Tuning an antibody against a Thalassospira baseplate J-like protein

The surface this antibody covered, on a baseplate protein J-like domain-containing protein from Thalassospira, consisted mostly of loops and short strands. It offered hydrophobic side chains, several prolines, exposed backbone and a scattering of acidic residues.

Target sequence: MGESLGGPYSAVPDWPGRDASDIGHARITAFLVLDIQQSREKAEYVRNRIISQVATADPVLPEDDIVMNAYSVSIGPVTSVIEPTIDDTGEAPVAVHTADLLAAVERRIADIGTVWSGR

Starting antibody Fv: VH: QVQLQQSGPRLVRPSQTLSLTCAISGDSITSTTAAWSWIRQSPSRGLEWLGRTYYKSSWKNDYAVSVKSRITVNPDTSRNQFTLQLNSVTPEDTALYYCARELLVRELNTLYVDYWGQGTLVTVSS VL: QSALTQPASVSGSPGQSITISCTGTSSDFGLNVFVSWYQQHPDKAPKVLLYEDKPGSSGVSSRFSGSKSGNTASLTISGLQAEDQADYHCSSRGSRRTRVFGGGTKLTVL

Structure prediction before any mutation:
């Protein structure tokens, strides 16, 4: 991925393959901005839940949703759903590709690590 | 072959509790790929999903917002059945009630209804 | 109010193809989540036809096909037969792990 707005310190997340016009990518961006923010711990938690769900071979019902302040996330091995935790915003649930969510979260982890390592 | 057999009263008075039972044959209520739901149908609202129960580490429930304060769906593992309990009914709760199995499509992170019970018409009237 | 909009009725003649639409009523809700279709004959319980573009059970005729474009899912019935006269319902995931149904479409075979 080449240059993005603001580089690694940008408030607007950017990850390889992000398309600002994609509804799913816009929802992932909002999730990163409002809930994950700069928390390595939250980003790693989401990443680990995705990895665990993808590694599970058995066709079983999904784990409980991840509930954060702005959004709740239902992780699936191919498709995940991100929806408002409080149903007073008018926002609807959005299905996203789990691979895109993973890529976005892994980029956030890498960006946080880069800032700390440079200090 | 999965079959869902319903039973329960067909007339309920306002303010009372509507209770229905669904007996499962050909599958187990503890199936790891299924959830067990209630759906009702009326001329004014069409099909209306009410709620489900399913097992994932513990028994879980999801309920429609419209009935969340009044509904309970409970498993009975010893009889391979599940029940609907809808409290404080009004004539607006008059409908044809179905129990159903929802089957997991893992890759799509979704469920769809693949088996329906025969239906029980419940009338709420004084 | 239902989040999924279907036409109240459609009609066709034997041998024709017809399409029943199912449209999300919220711009963000849409049909970004997956859709299933159900057939209901008079005085009978519904039966699953499709989830997305796949048969929901082994007995579903290949005359039934599903597609999705933008915010609208479509059920197409080819080679229309008299026994296809029924109500047809779409369904998708709703908020908070719930399920929603469209208002239903009555198909008349003339």
């Amino acid at each position: 991925m080449g240059e993005s707005l603001g580089g690694p310190y940008s408030a607007v997340p950017d990850w390889p393959g992000r398309d600002a016009s994609d509804i799913g990518h816009a929802r992932i961006t909002a999730f990163l901005v409002l809930d994950i923010q700069q928390s390595r711990e939250k980003a790693e938690y989401v990443r680990n839940r995705i990895i665990s769900q993808v590694a599970t071979a058995d066709p079983v019902l999904p784990e409980d949703d991840i509930v954060m302040n702005a959004y709740s996330v239902s992780i699936g091995p191919v498709t995940s759903v991100i929806e408002p935790t409080i149903d007073d915003t008018g926002e609807a649930p959005v299905a996203v590709h789990t691979a895109d969510l993973l890529a976005a979260v892994e980029r956030r982890i890498a960006d946080i690590g880069t800032v700390w390592s440079g200090r | 072959q999965v079959q869902l057999q319903q039973s329960g009263p067909r007339l309920v008075r306002p303010s009372q509790t509507l209770s229905l039972t669904c007996a499962i044959s050909g599958d187990s209520i503890t199936s790891t790929t299924a959830a067990w739901s209630w759906i009702r149908q009326s001329p004014s609202r069409g099909l209306e999903w009410l709620g489900r129960t399913y097992y994932k580490s513990s028994w879980k429930n999801d309920y429609a917002v419209s009935v969340k304060s009044r509904i309970t769906v409970n498993p009975d593992t010893s009889r391979n059945q599940f029940t609907l309990q809808l409290n404080s009914v009004t004539p607006e709760d008059t409908a044809l009630y179905y129990c159903a199995r929802e089957l997991l499509v893992r890759e799509l992170n979704t469920l769809y209804v693949d088996y329906w019970g025969q239906g029980t018409l419940v009338t709420v009237s004084s | 109010q239902s989040a999924l909009t279907q036409p109240a009725s459609v009609s066709g003649s034997p041998g024709q193809s017809i399409t029943i639409s199912c449209t999300g009523t919220s711009s963000d809700f849409g049909l970004n989540v997956f859709v299933s279709w159900y057939q209901q004959h008079p005085d009978k319980a519904p039966k699953v036809l499709l989830y997305e573009d796949k048969p929901g059970s082994s007995g579903v005729s290949s005359r039934f096909s599903g597609s999705k474009s933008g915010n609208t899912a479509s059920l197409t019935i080819s080679g229309l037969q008299a026994e296809d006269q029924a109500d047809y319902h779409c369904s998708s995931r709703g908020s908070r792990r719930t399920r929603v149904f469209g208002g239903g479409t009555k198909l008349t075979v003339l």

All structures and outcomes here were computed from modelled complexes, not measured. H: and L: mark the antibody's heavy and light chains, and residues without a prefix belong to the target. Numbering is sequential along each chain.

In the starting model, the heavy chain's binding loops (CDRs) gathered around the target loop from P59 to D64, with CDR-H3 also reaching S74 to V78. The light chain met D65 and the stretch from V81 to P93. Each variant was built on, and compared with, the best design so far, called the current lead.

The first variant, H:L104H + L:F34P + L:R96G, gave a large predicted gain and became the current lead. In CDR-H3, leucine had rested against V60 and L61, whereas histidine hydrogen-bonded to the V60 backbone and lay against L61 and P62. Neither residue at L:34 held a steady contact. Glycine at L:96 kept a backbone hydrogen bond to E83 but gave up arginine's contacts with P84, T85 and D87. A ring that both packs and hydrogen-bonds plausibly suited the target loop, though the credit could not be divided among the edits.

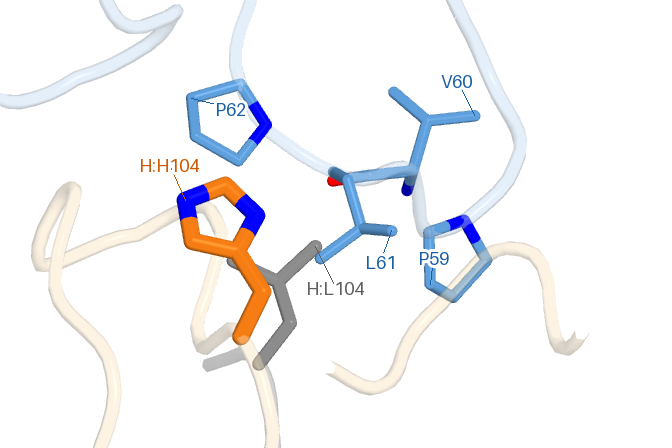
H:L104H beside target P59, V60, L61 and P62, with the old side chain gray, the new one orange and target residues blue. These views use one predicted model apiece and draw its polar contacts as dashes; the text goes by what most predictions agree on, which may be fewer bonds.

L:R93Y, in CDR-L3, produced a large predicted loss. Arginine had formed salt bridges with D65 and E83 while leaning on V81. Tyrosine kept V81, reached P93 and hydrogen-bonded to E83, but a neutral side chain cannot form salt bridges. Extra packing was apparently a poor trade for positive charge between these acids.

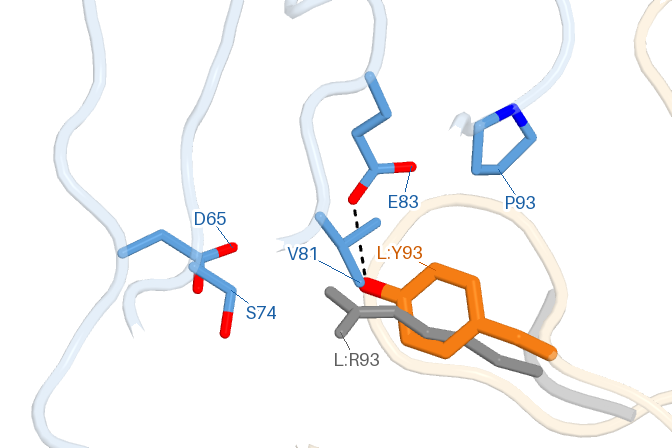
L:R93Y with target D65, S74, V81, E83 and P93.

H:R106Y + H:N109F + L:N32S was far less likely to bind, by the model. In the lead, H:R106 had hydrogen-bonded to the backbone of Q53 and T56, H:N109 to S74 and T79, and L:N32 had lain along V94 and A95. The variant could not be placed on the target with confidence, so its contacts were unknown. Replacing polar CDR-H3 side chains with bulky rings may have contributed.

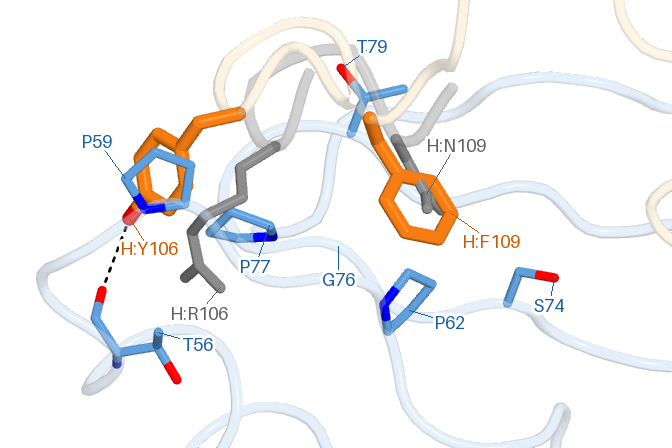
H:R106Y + H:N109F with target T56, P59, S74, P77 and T79 among the residues drawn.

H:A34M left the prediction about the same, and the lead stayed. This CDR-H1 alanine only grazed L61, and methionine, for all its length, did likewise.

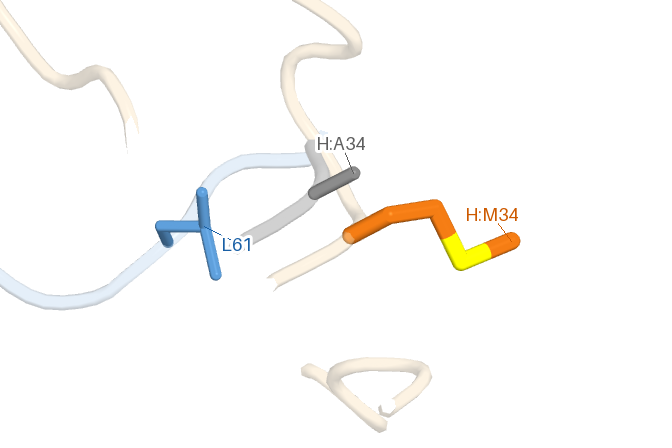
H:A34M near target L61.

L:S95R brought a predicted gain and was carried forward. The short CDR-L3 serine had hardly reached E83 and P93. Arginine packed against D87 and P93, formed a salt bridge with D87 and hydrogen-bonded to the E91 backbone. Its length and charge both seemed to suit this acidic loop.

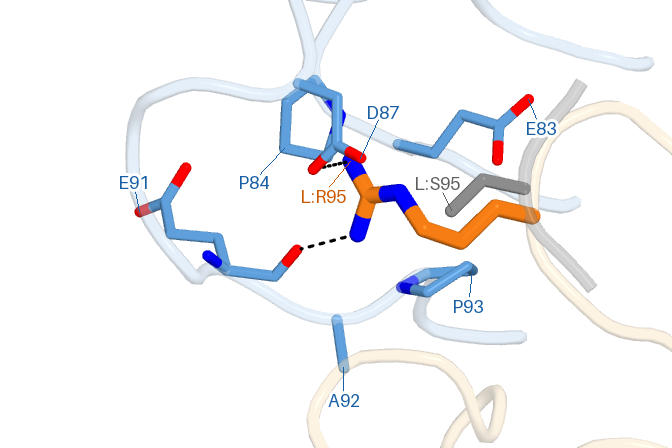
L:S95R with target E83, P84, D87, E91, A92 and P93.

Next door, L:G94E came out as a predicted loss. Both residues merely brushed E83 and P93, while over on the heavy chain H:R106 lost contacts with Q53, T56 and D58. The local contacts did not explain the result, although a negative charge near E83 or the loss of glycine's flexibility could have mattered.

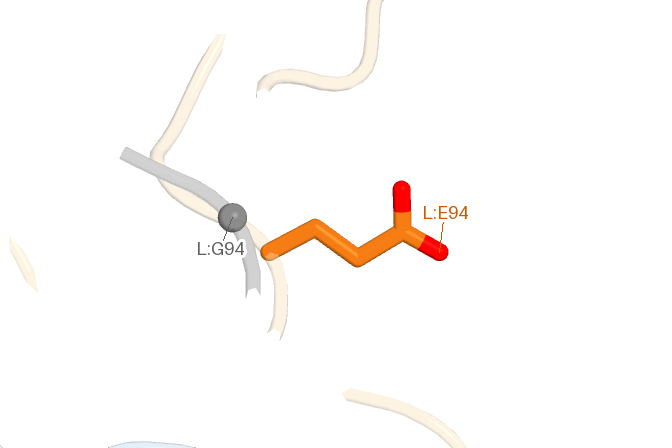
L:G94E, with no target residue close enough to draw.

H:T33Y + H:H104Y was more likely to bind, by the model, and took over as the current lead. Tyrosine at H:104 gave up histidine's hydrogen bond but spread across V60, L61 and P62. At H:33, threonine had packed against P59, whereas tyrosine only skimmed P59 and L61; its neighbor H:T32 gained contact with V60. A broad ring on a hydrophobic patch was a reasonable explanation, but neither edit was tested alone.

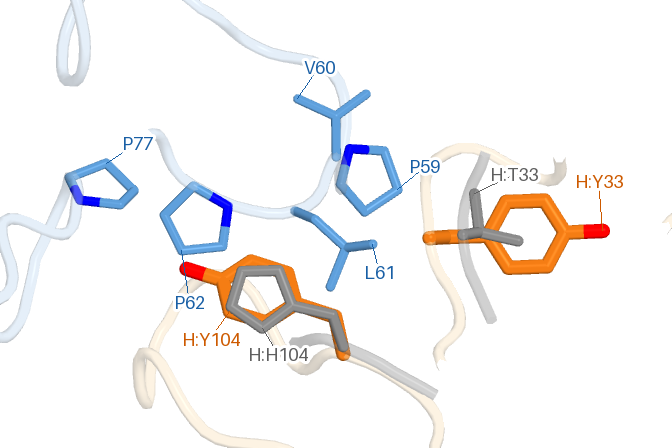
H:T33Y + H:H104Y with target P59, V60, L61, P62 and P77.

H:Y55W + L:G30F made no appreciable predicted difference and was not kept. Tryptophan in CDR-H2 stayed at the fringe of L61, as tyrosine had. Phenylalanine in CDR-L1 settled against P93, which glycine had scarcely touched, so an added contact did not guarantee a better design.

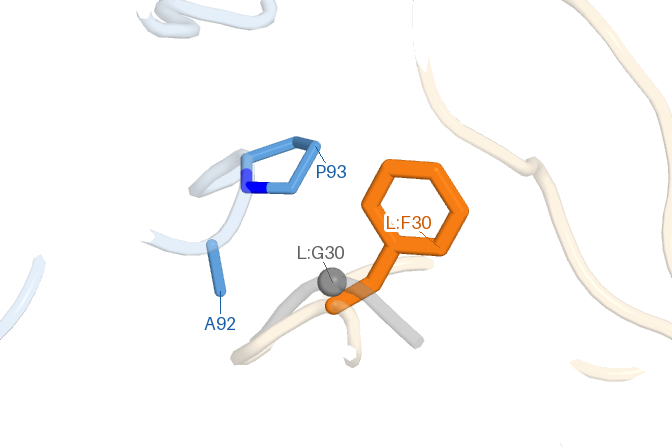
L:G30F with target A92 and P93.

With L:G30R, the prediction stayed level and the lead was unchanged. Glycine's faint contact with A92 and P93 gave way to an arginine with no stable partner. Nearby, L:V33 gained contact with P93 while L:L31 lost its backbone hydrogen bond there. Positive charge seemed to offer little without an acid to pair with.

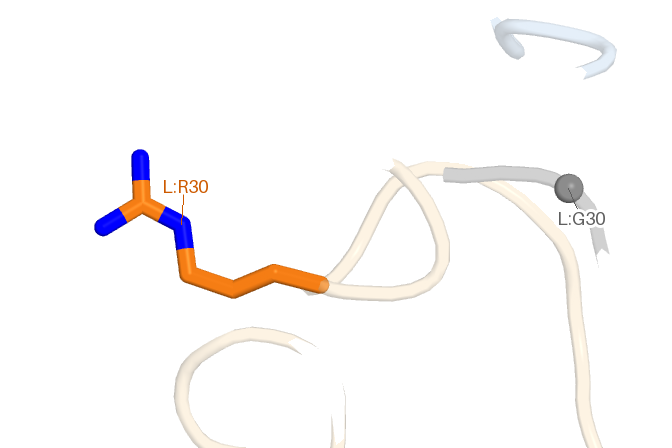
L:G30R, with the old binder laid onto the new pose and no target residue close enough to draw.

L:G96R, which restored the starting residue, was neutral in the model, so glycine remained. Both residues bonded to E83 through their own backbone, and arginine added a hydrogen bond to the T85 backbone. The side chain appeared dispensable, hinting that L:R96G had not driven the first variant's gain, though the surrounding design had since changed.

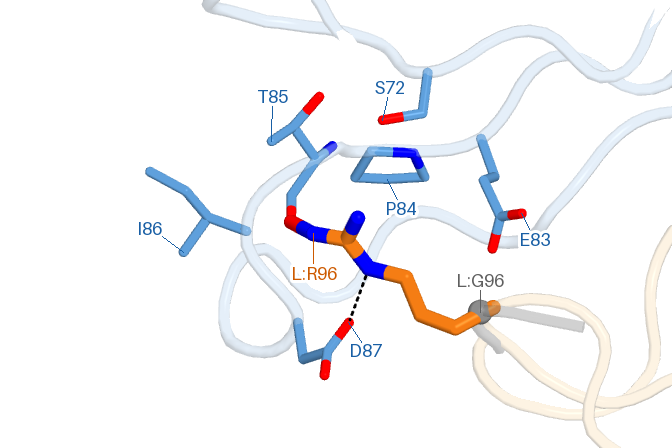
L:G96R with target S72, E83, P84, T85, I86 and D87.

L:S27Y yielded neither a predicted gain nor a loss and was set aside. Serine in CDR-L1 had touched G90, and tyrosine extended that contact to E91. A glycine and a glutamate probably offered the ring little hydrophobic surface to bury.

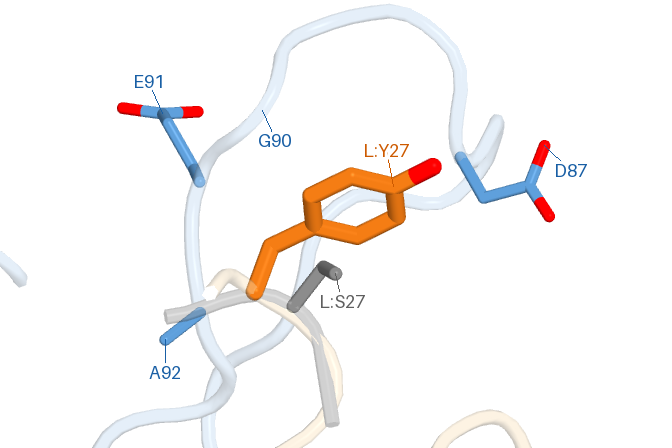
L:S27Y with target D87, G90, E91 and A92.

H:Y104R caused a large predicted loss. Where tyrosine had covered V60, L61 and P62, arginine made only glancing contact with L61. H:K56 also lost its hydrogen bond to the L61 backbone. Leucine, histidine and tyrosine had all packed on this patch, which suggested that a flexible, charged side chain was a poor match for it.

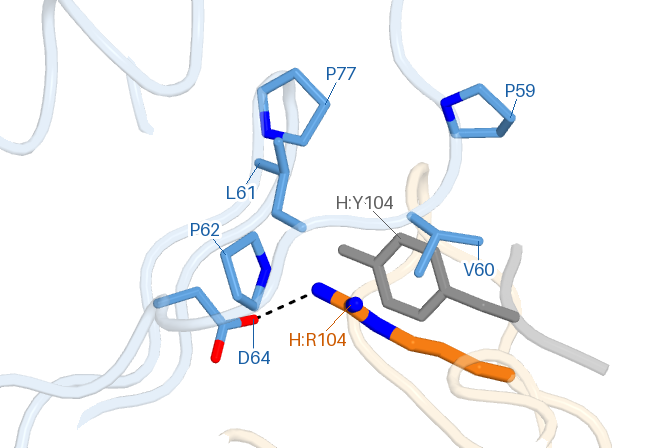
H:Y104R with target P59, V60, L61, P62, D64 and P77.

L:F29G registered a predicted gain and became the current lead. Neither phenylalanine nor glycine did more than graze A92, but the neighboring contacts shifted. L:N32 picked up I23, V94 and a backbone-to-backbone hydrogen bond with A95, while L:L31 let go of I23 and P93. Glycine may have freed CDR-L1 to lie more comfortably along the target.

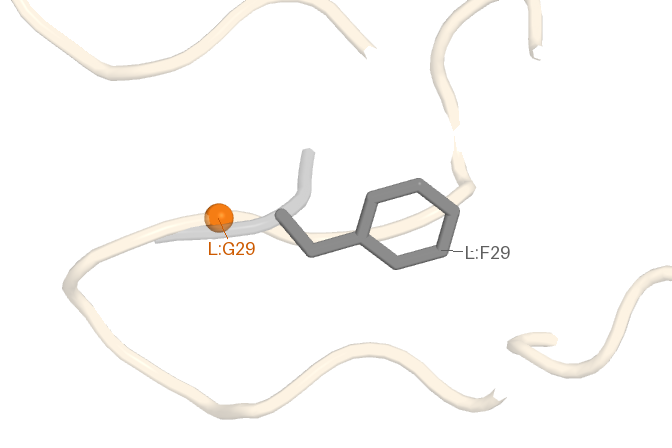
L:F29G, with no target residue close enough to draw.

H:R106Y + H:N109S was less likely to bind, by the model. Arginine had hydrogen-bonded to the backbone of T56 and A57 and packed against A57, P59 and P77; tyrosine simply rested on P77 and V78. Serine bonded to the V78 and T79 backbone but lacked asparagine's bonds to S74. H:T32 also lost its hold on V60 and L61. The missing hydrogen bonds were a plausible cause, though either edit could have been responsible.

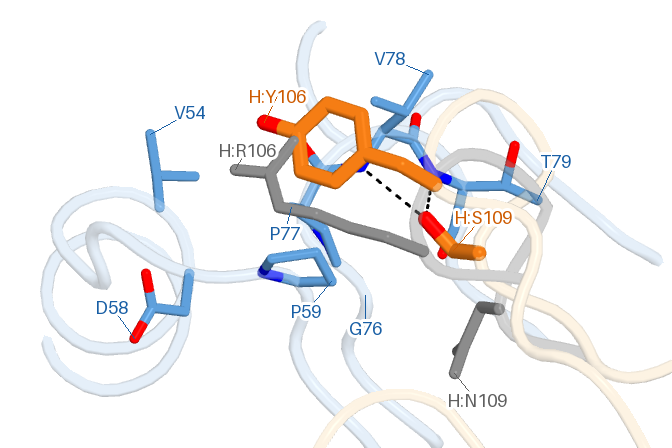
H:R106Y + H:N109S with target V54, D58, P59 and G76 through T79.

For H:N109H + L:V33K, the outcome was a predicted loss. Histidine kept the hydrogen bonds to S74 and packed more widely, adding P62 and I75, but dropped the bond to the T79 backbone. Lysine retained valine's contact with P93 but not V94, and L:N32 came away from I23 and V94. The cost may have lain in that lost hydrogen bond, in looser CDR-L1 packing, or in both.

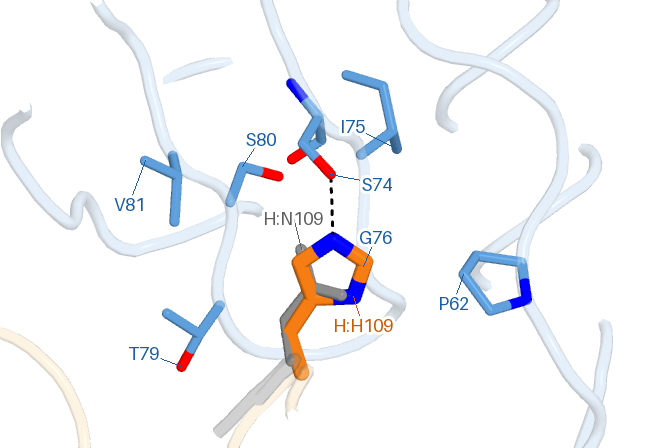
H:N109H with target P62, S74, I75, G76, T79, S80 and V81.

The best design overall was the lead established by L:F29G. It differed from the start by H:T33Y + H:L104Y + L:F29G + L:F34P + L:S95R + L:R96G, and the model found it far more likely to bind, with a confidently predicted interface.

Its sequence: VH: QVQLQQSGPRLVRPSQTLSLTCAISGDSITSTYAAWSWIRQSPSRGLEWLGRTYYKSSWKNDYAVSVKSRITVNPDTSRNQFTLQLNSVTPEDTALYYCARELYVRELNTLYVDYWGQGTLVTVSS VL: QSALTQPASVSGSPGQSITISCTGTSSDGGLNVPVSWYQQHPDKAPKVLLYEDKPGSSGVSSRFSGSKSGNTASLTISGLQAEDQADYHCSSRGRGRTRVFGGGTKLTVL

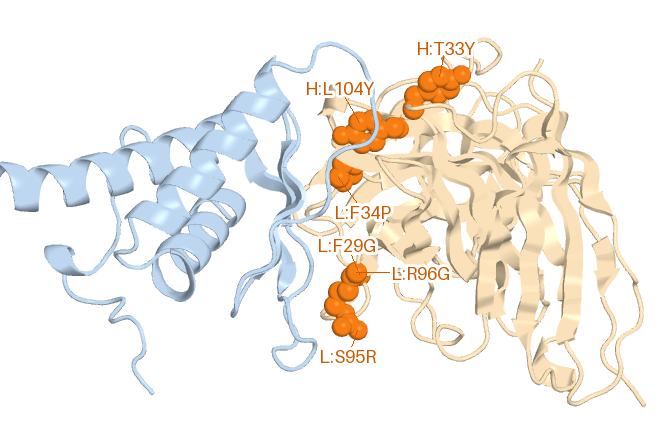
The whole final complex, with the target pale blue, the binder pale orange and side chains that differ from the start as orange spheres.

On the heavy chain, the predictions favored a ring at H:104 over V60, L61 and P62, with tyrosine in the best design. H:T32, H:Y54 and H:K56 held the same patch, and H:K56 and H:K60 paired with E63 and D64. Arginine at H:106 and asparagine at H:109 supplied hydrogen bonds to target backbone. Every variant replacing either fared worse, although none changed one alone.

On the light chain, the predictions favored arginine at L:93 and L:95, near the target's acids. In the final model L:R95 paired with D87 and L:R97 with D65, while L:R93 retained only its packing against V81. CDR-L1 did best with glycine at L:29 and with L:N32 and L:V33 lying along P93 to A95. The changes to avoid were arginine on the hydrophobic patch at H:104, tyrosine at L:93 and glutamate at L:94. Larger side chains at the margins, at H:34, H:55, L:27, L:30 and L:96, brought no predicted benefit.